User: The target is a bacterial cysteine-rich CPCC domain-containing protein, and the binder is a nanobody.

Target: MTTPADCPDYPCRVCGYDLEEPPWGPDDASPSYLICDCCGAEAGLDDLDRAAATHYRDKWLADGASWFDPRARPPDWDVQAQLACVPPGFRAL

Starting nanobody: QVQLVESGGGLVQAGGSLRLSCAASGRTDLLAAMGWFRQAPGKERESVAAITLAGGSTHYADSVKGRFTISRDNSKNTVYLQMNSLKPEDTAVYYCAAGLATLTHGEKLYAYWGQGTQVTVSS

This is the structural model for those sequences.
């Protein structure tokens, strides 16, 4: 399993994918409206709070955890390892 | 990476009680829900009860409401199914399941499954 030391600096609040820039700005308060290449969630719309992120993640998982941009999917992708990188305040209710 | 082990099954007379346990081990911090399914011979596996691990919300099949209670321990690594007023039609293999989503219906939402424990209710 991936440890917290292996997690990206800018994880998607929904799925833990490395967004490469802060989805809610440096102060975690200014939505960027970035769309996650993995789960498709838009920062500022789908991830407003823990409940919203949980709701989007549940639907995404139920649909088979499909990639929004399949070209971004790494070989040997491990959804459980990636979810370990979701910020604690946005993990499942 | 998550292992589920059921226990507590057995033979019981109608009207009796059993308590099933399911212990989760491995990478359990990501689990969002756990539940119980059952499968009688010649029938499709059906949901029995489920619980969300953070919020503690419970769901039950209509056939078991009022008789069965799902609960979890403080560690949230073990769930229990208290089965009271057992009937011969409750005879089945009972499976523990765990998933990453808080949606609790449907087998496809559960990524991890135990091997099952037999419950036999004699009349």
């Amino acid at each position: 399993m991936t440890t917290p030391a292996d997690c990206p600096d800018y994880p998607c609040r929904v799925c833990g994918y490395d967004l490469e820039e802060p989805p809610w700005g440096p102060d975690d308060a200014s939505p960027s409206y970035l769309i996650c290449d993995c789960c498709g969630a838009e920062a500022g719309l789908d991830d407003l709070d823990r409940a919203a992120a949980t709701h989007y993640r549940d639907k995404w998982l139920a649909d088979g955890a499909s990639w929004f941009d399949p070209r971004a999917r790494p070989p040997d992708w491990d959804v459980q390892a990636q979810l370990a990188c979701v910020p604690p305040g946005f993990r499942a209710l | 990476q998550v292992q589920l082990v059921e226990s507590g099954g057995g033979l019981v007379q109608a009207g009796g009680s059993l308590r099933l346990s399911c212990a989760a081990s491995g990478r359990t911090d990501l689990l969002a829900a756990m539940g119980w399914f059952r499968q009688a011979p010649g029938k499709e596996r059906e949901s029995v009860a489920a619980i969300t691990l953070a919020g503690g919300s419970t769901h039950y099949a209509d056939s078991v409401k009022g008789r069965f209670t799902i609960s979890r321990d403080n560690s949230k690594n073990t769930v229990y199914l208290q089965m009271n007023s057992l009937k011969p039609e409750d005879t089945a293999v009972y499976y523990c399941a765990a998933g990453l989503a808080t949606l609790t219906h449907g087998e496809k939402l559960y990524a991890y499954w135990g091997q099952g424990t037999q419950v036999t209710v004699s009349s």

Where is the site?

Model: It spans helical target residues, including Asp58, Leu61, Ala62, Gln80, Leu83 and Ala84, and loop residues such as Arg91 and Leu93. Numbering is sequential along each chain, without an antibody scheme. All structures and outcomes here are computed, not measured.

User: Each round mutates the best nanobody so far, the reference. Is Asp29Gln + Gly106Leu predicted to strengthen or weaken binding?

Model: To strengthen it greatly, making this the reference. The start has no reliable docking position. Now Gln29 in CDR1 grazes target Arg91, while Leu106 in CDR3 makes no stable contact. These contacts hardly explain the gain.

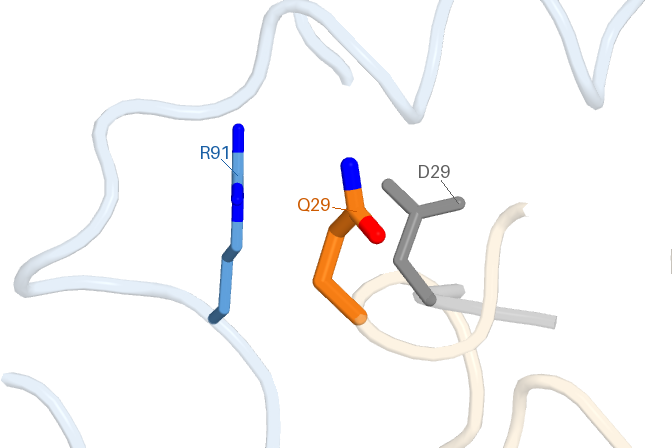
Asp29Gln beside target Arg91, with old side chains gray, new ones orange and target residues blue. Here and below, any dashes link polar atoms that lie close in one sampled model; the text follows the consensus of the predictions, so the two can differ.

User: Can Leu100Ile out-bind the reference?

Model: No, it is predicted to fall short. This CDR3 residue leaves target Gln80 and Leu83 for Leu61, and binder Ala101 loses target Asp58. Branching nearer the backbone may shift the loop.

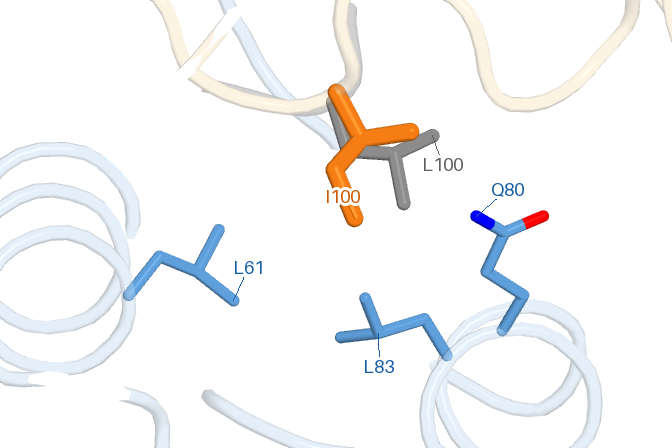
Leu100Ile with target Leu61, Gln80 and Leu83.

User: Does Thr102His + Tyr112Leu tighten or loosen the grip?

Model: It loosens the modelled grip sharply, leaving no dependable pose. In the reference's CDR3, Thr102 hydrogen-bonds to target Asp58 through backbone and side chain, and Tyr112 to target Gln80. Both hydroxyls disappear, so either loss could matter.

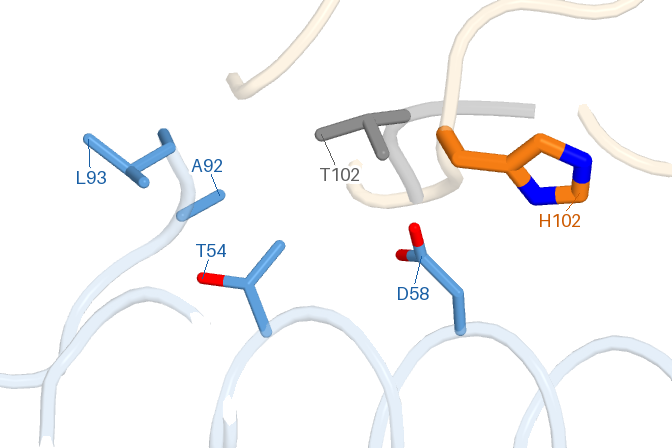
Thr102His overlaid on the reference pose, near target Asp58.

User: How does Ala54Ile + Leu109Tyr change affinity?

Model: Predicted affinity drops steeply, and placement becomes uncertain. Ala54 in CDR2 rests against target Leu93, and Leu109 in CDR3 against target Leu61 and Ala62. Either larger replacement may crowd its partners.

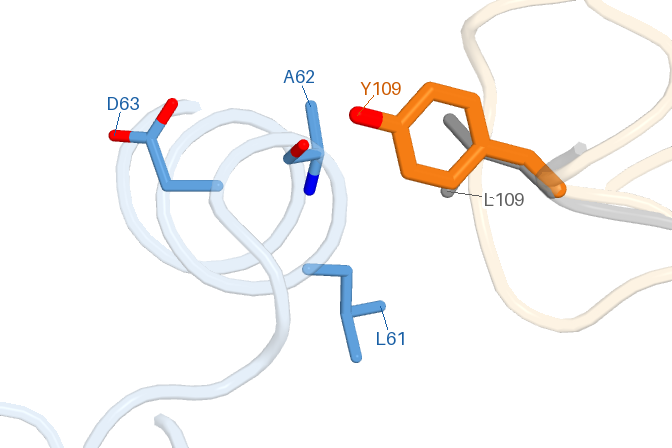
Leu109Tyr overlaid on the reference pose, near target Leu61 and Ala62.

User: True or false: Thr52Ser + Leu103Arg strengthens binding.

Model: False; predicted binding is much weaker, with no clear pose. Thr52 in CDR2 only brushes target Leu93, while Leu103 in CDR3 lies against target Asp58. Arginine could pair with that acid, but no such benefit emerges in this combination.

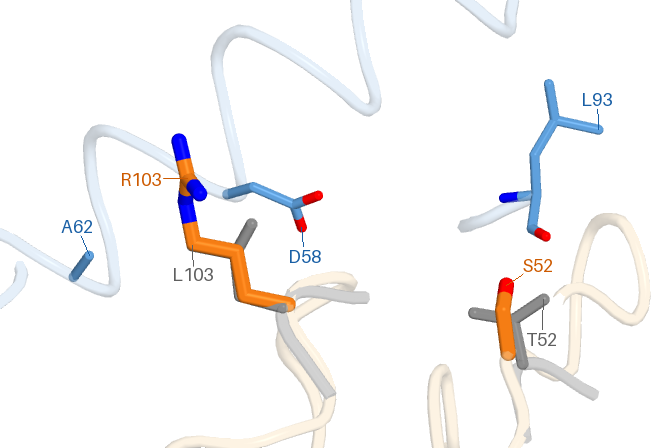
Thr52Ser + Leu103Arg overlaid on the reference pose, with target Asp58, Ala62 and Leu93.

User: Is Ala101Thr predicted to strengthen or weaken binding?

Model: To strengthen it, so it joins the reference. Like alanine, threonine sits against target Asp58 and Leu61, perhaps filling the space better. The gain comes despite binder Leu100 losing target Leu83, Leu109 losing target Leu61, and Lys108 losing its hydrogen bond to the target's Ala62 backbone.

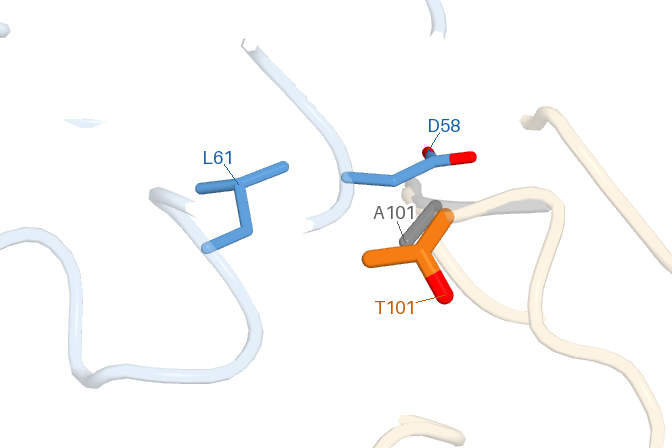
Ala101Thr with target Asp58 and Leu61.

User: Can Arg27Phe + Thr101Tyr out-bind the new reference?

Model: No, it is predicted to fall far short, without a settled pose. Arg27 in CDR1 only skims target Gln80 and Ala81. A ring may be too big for Thr101's place against target Asp58 and Leu61, though losing the arginine could also hurt.

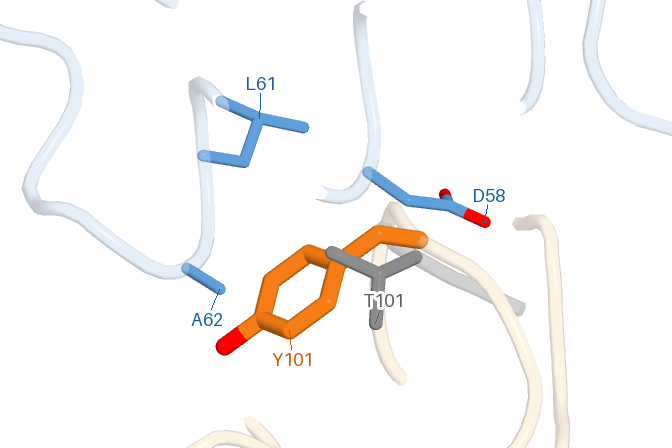
Thr101Tyr overlaid on the reference pose, near target Asp58 and Leu61.

User: Does Ala33Val + Thr102Ser tighten or loosen the grip?

Model: It loosens the computed grip greatly, and docking becomes unreliable. Ala33 in CDR1 has no lasting target contact. Serine keeps a hydroxyl for target Asp58 but lacks threonine's methyl, which may aid packing. Valine could separately disturb the nanobody's loops.

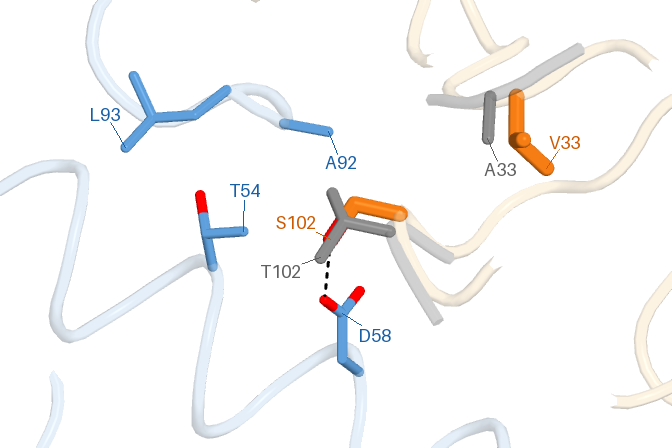
Ala33Val + Thr102Ser, with target Thr54, Asp58 and Leu93.

User: How does Leu30Ile change affinity?

Model: It lowers predicted affinity sharply, leaving no trustworthy pose. Leu30 in CDR1 nestles against target Gln80, Leu83 and Ala84. Isoleucine is equally large and hydrophobic, so shape seems to matter in this background.

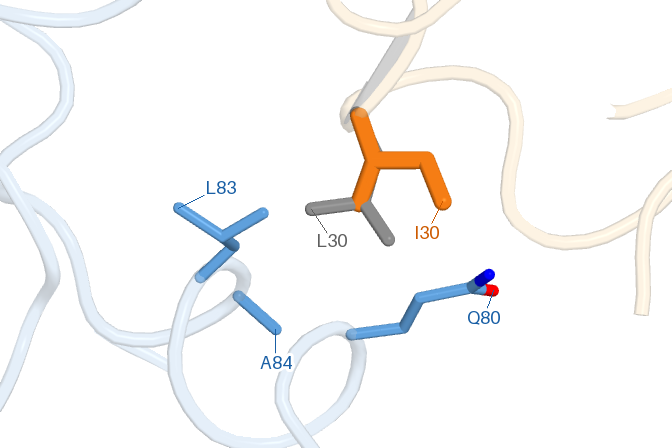
Leu30Ile overlaid on the reference pose, with target Gln80, Leu83 and Ala84.

User: True or false: Ala111Asp + Tyr112Glu strengthens binding.

Model: True; predicted binding improves, and both mutations are kept. Position 111 in CDR3 has no persistent target contact before or after, and Glu112 gives up tyrosine's hydrogen bond to target Gln80. That bond appears dispensable, but the contacts leave the gain unexplained.

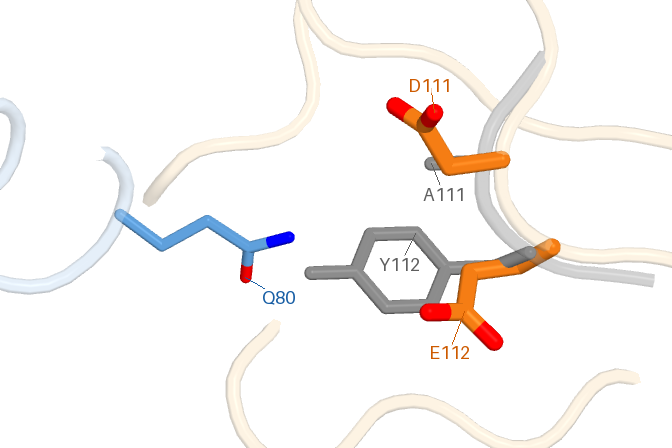
Ala111Asp + Tyr112Glu with target Gln80.

User: Is Leu100Val predicted to strengthen or weaken binding?

Model: To weaken it greatly. Leucine leans on target Gln80, whereas the shorter valine only grazes Gln80 and Leu61. As with isoleucine, branching near the backbone seems a poor fit here.

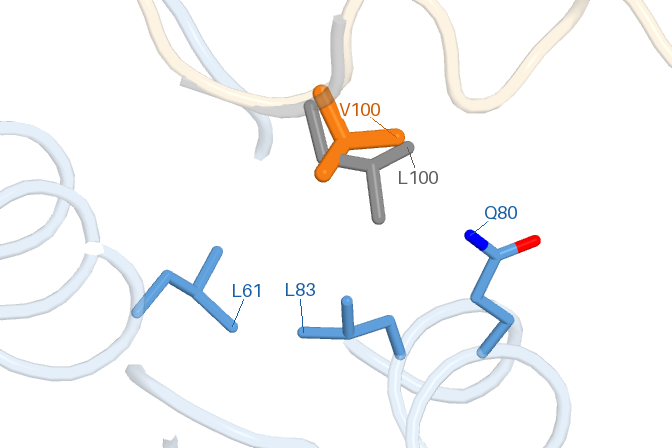
Leu100Val with target Leu61, Gln80 and Leu83.

User: Can Arg27Glu + Thr101Ile out-bind the reference?

Model: No, it trails badly in the predictions and has no firm placement. Glutamate reverses the charge near target Gln80 and Ala81, while isoleucine replaces a hydroxyl with hydrocarbon beside target Asp58 and Leu61. Either could be responsible.

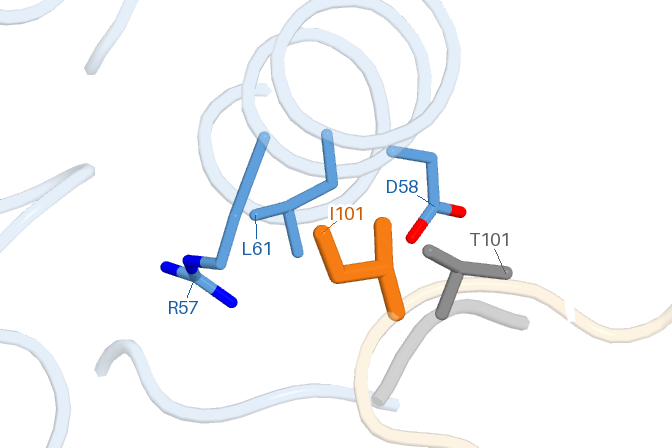
Thr101Ile overlaid on the reference pose, near target Asp58 and Leu61.

User: Does Thr52Tyr tighten or loosen the grip?

Model: It loosens the predicted grip severely, with no reliable pose. In this reference, Thr52 hydrogen-bonds to the backbone of Leu93, the target's last residue. Tyrosine holds its hydroxyl much farther out, and its ring probably cannot fit.

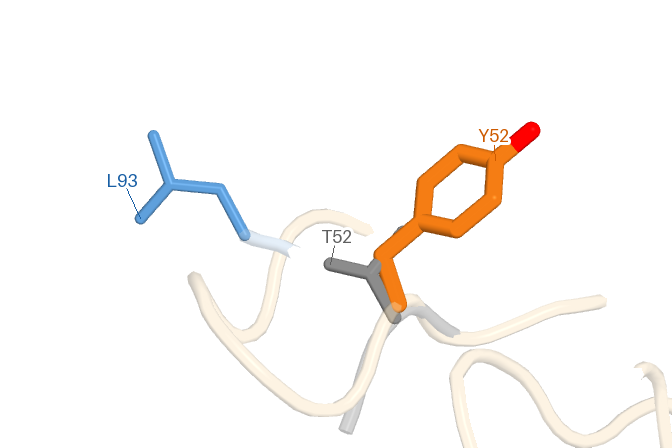
Thr52Tyr overlaid on the reference pose, beside target Leu93.

User: How does Leu30Tyr + Gly55Arg change affinity?

Model: Expected affinity falls heavily, and the pose becomes uncertain. Tyrosine may overfill Leu30's place against target Gln80, Leu83 and Ala84. Alternatively, arginine may disrupt CDR2 where Gly55 brushes target Leu93.

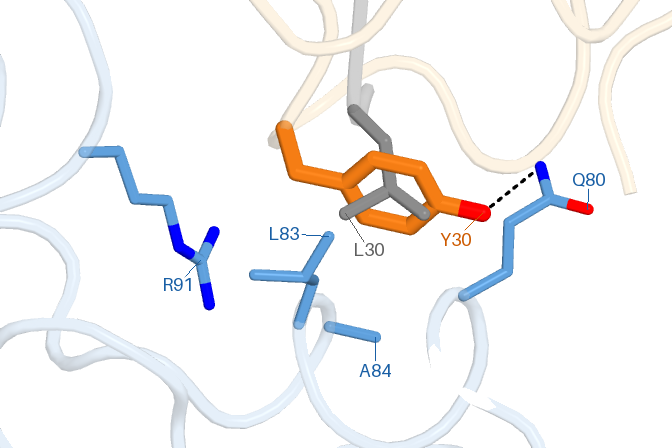
Leu30Tyr with target Gln80, Leu83, Ala84 and Arg91.

User: True or false: Thr102Ser + Leu103Asp strengthens binding.

Model: False; modelled binding is far weaker, without dependable docking. Thr102 hydrogen-bonds to target Asp58, and Leu103 lies against it. A new acid there could be repelled, though serine appears in another losing pair and may share the blame.

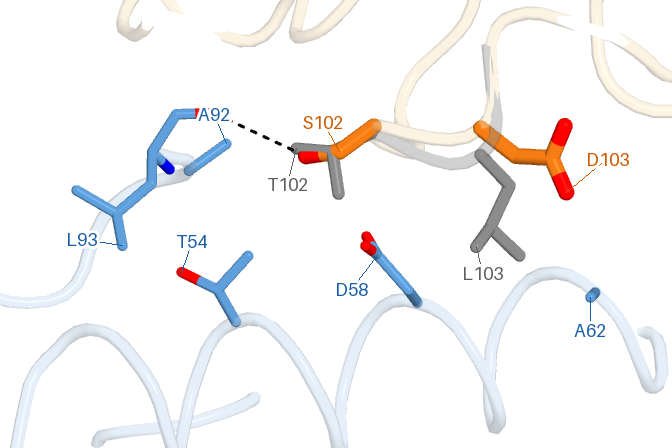
Thr102Ser + Leu103Asp, with target Asp58 and Ala62.

User: Is Arg27Thr + Leu30Arg predicted to strengthen or weaken binding?

Model: To weaken it greatly, with no clear pose. Threonine shortens the side chain that skims target Gln80 and Ala81. Arg30 brings charge to leucine's largely nonpolar patch at target Gln80, Leu83 and Ala84, a plausible mismatch.

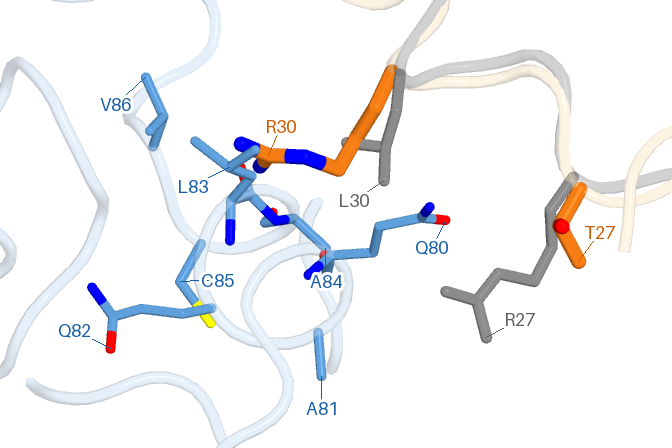
Arg27Thr + Leu30Arg overlaid on the reference pose, near target Gln80, Ala81, Leu83 and Ala84.

User: Can Leu30Ile + Thr104Ile out-bind the reference?

Model: Yes, it is predicted to, and both are kept. Ile30 retains target Gln80, Leu83 and Ala84, while position 104 in CDR3 still makes no stable contact. Binder Arg27 now settles against target Gln80, Ala81 and Ala84, and binder Leu100 loses Gln80. Leu30Ile alone lost earlier, so the reversal may reflect Ile104, the intervening Ala111Asp + Tyr112Glu, or both.

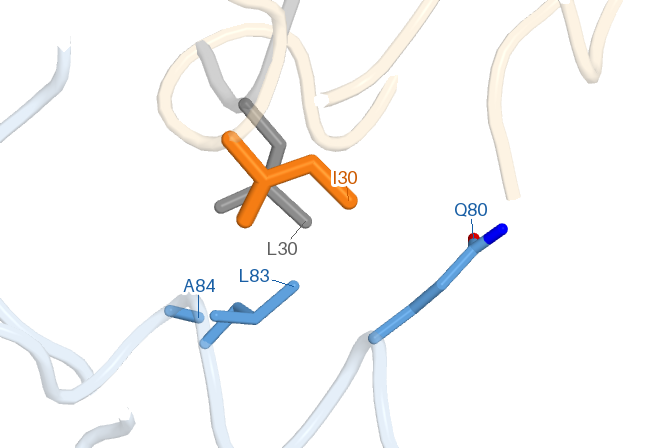
Leu30Ile with target Gln80, Leu83 and Ala84.

User: Which design is best overall?

Model: That last one, carrying Asp29Gln + Leu30Ile + Ala101Thr + Thr104Ile + Gly106Leu + Ala111Asp + Tyr112Glu. It has a confidently modelled interface and is predicted to bind far better than the start.

Final nanobody: QVQLVESGGGLVQAGGSLRLSCAASGRTQILAAMGWFRQAPGKERESVAAITLAGGSTHYADSVKGRFTISRDNSKNTVYLQMNSLKPEDTAVYYCAAGLTTLIHLEKLYDEWGQGTQVTVSS

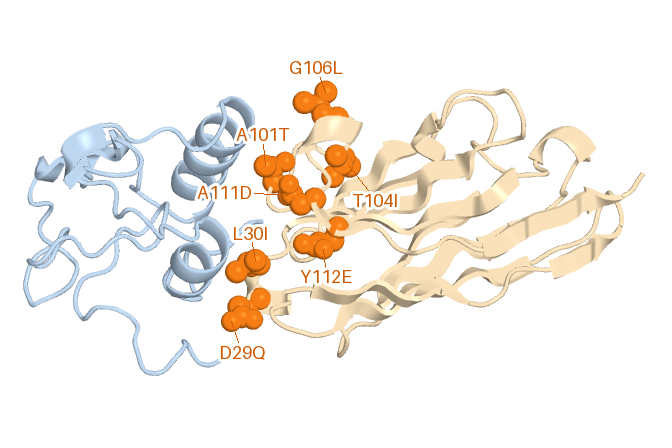
The final complex, with the target pale blue, the binder pale orange and mutated side chains as orange spheres.

User: What does this target want from a binder?

Model: The predictions favor close fits at three patches. In CDR3, they favor small Thr101 against target Asp58 and Leu61, Thr102 hydrogen-bonding to Asp58, and leucines at 103 and 109 against target Asp58 and Ala62 respectively.

In CDR1, they favor an aliphatic residue at 30 against target Gln80, Leu83 and Ala84, with isoleucine's success depending on context. Long Arg27 lies alongside, and Gln29 reaches target Met1 and Arg91. In CDR2, they favor small residues around target Leu93: Thr52, Ala54 for packing, and Gly55 for a backbone hydrogen bond.

Single mutations argue against isoleucine or valine at binder position 100 and tyrosine at 52. Paired mutations suggest, less firmly, avoiding rings or charges at 30, bulk at 54, 55, 101 and 109, charge at 103, and replacing Arg27 or Thr102.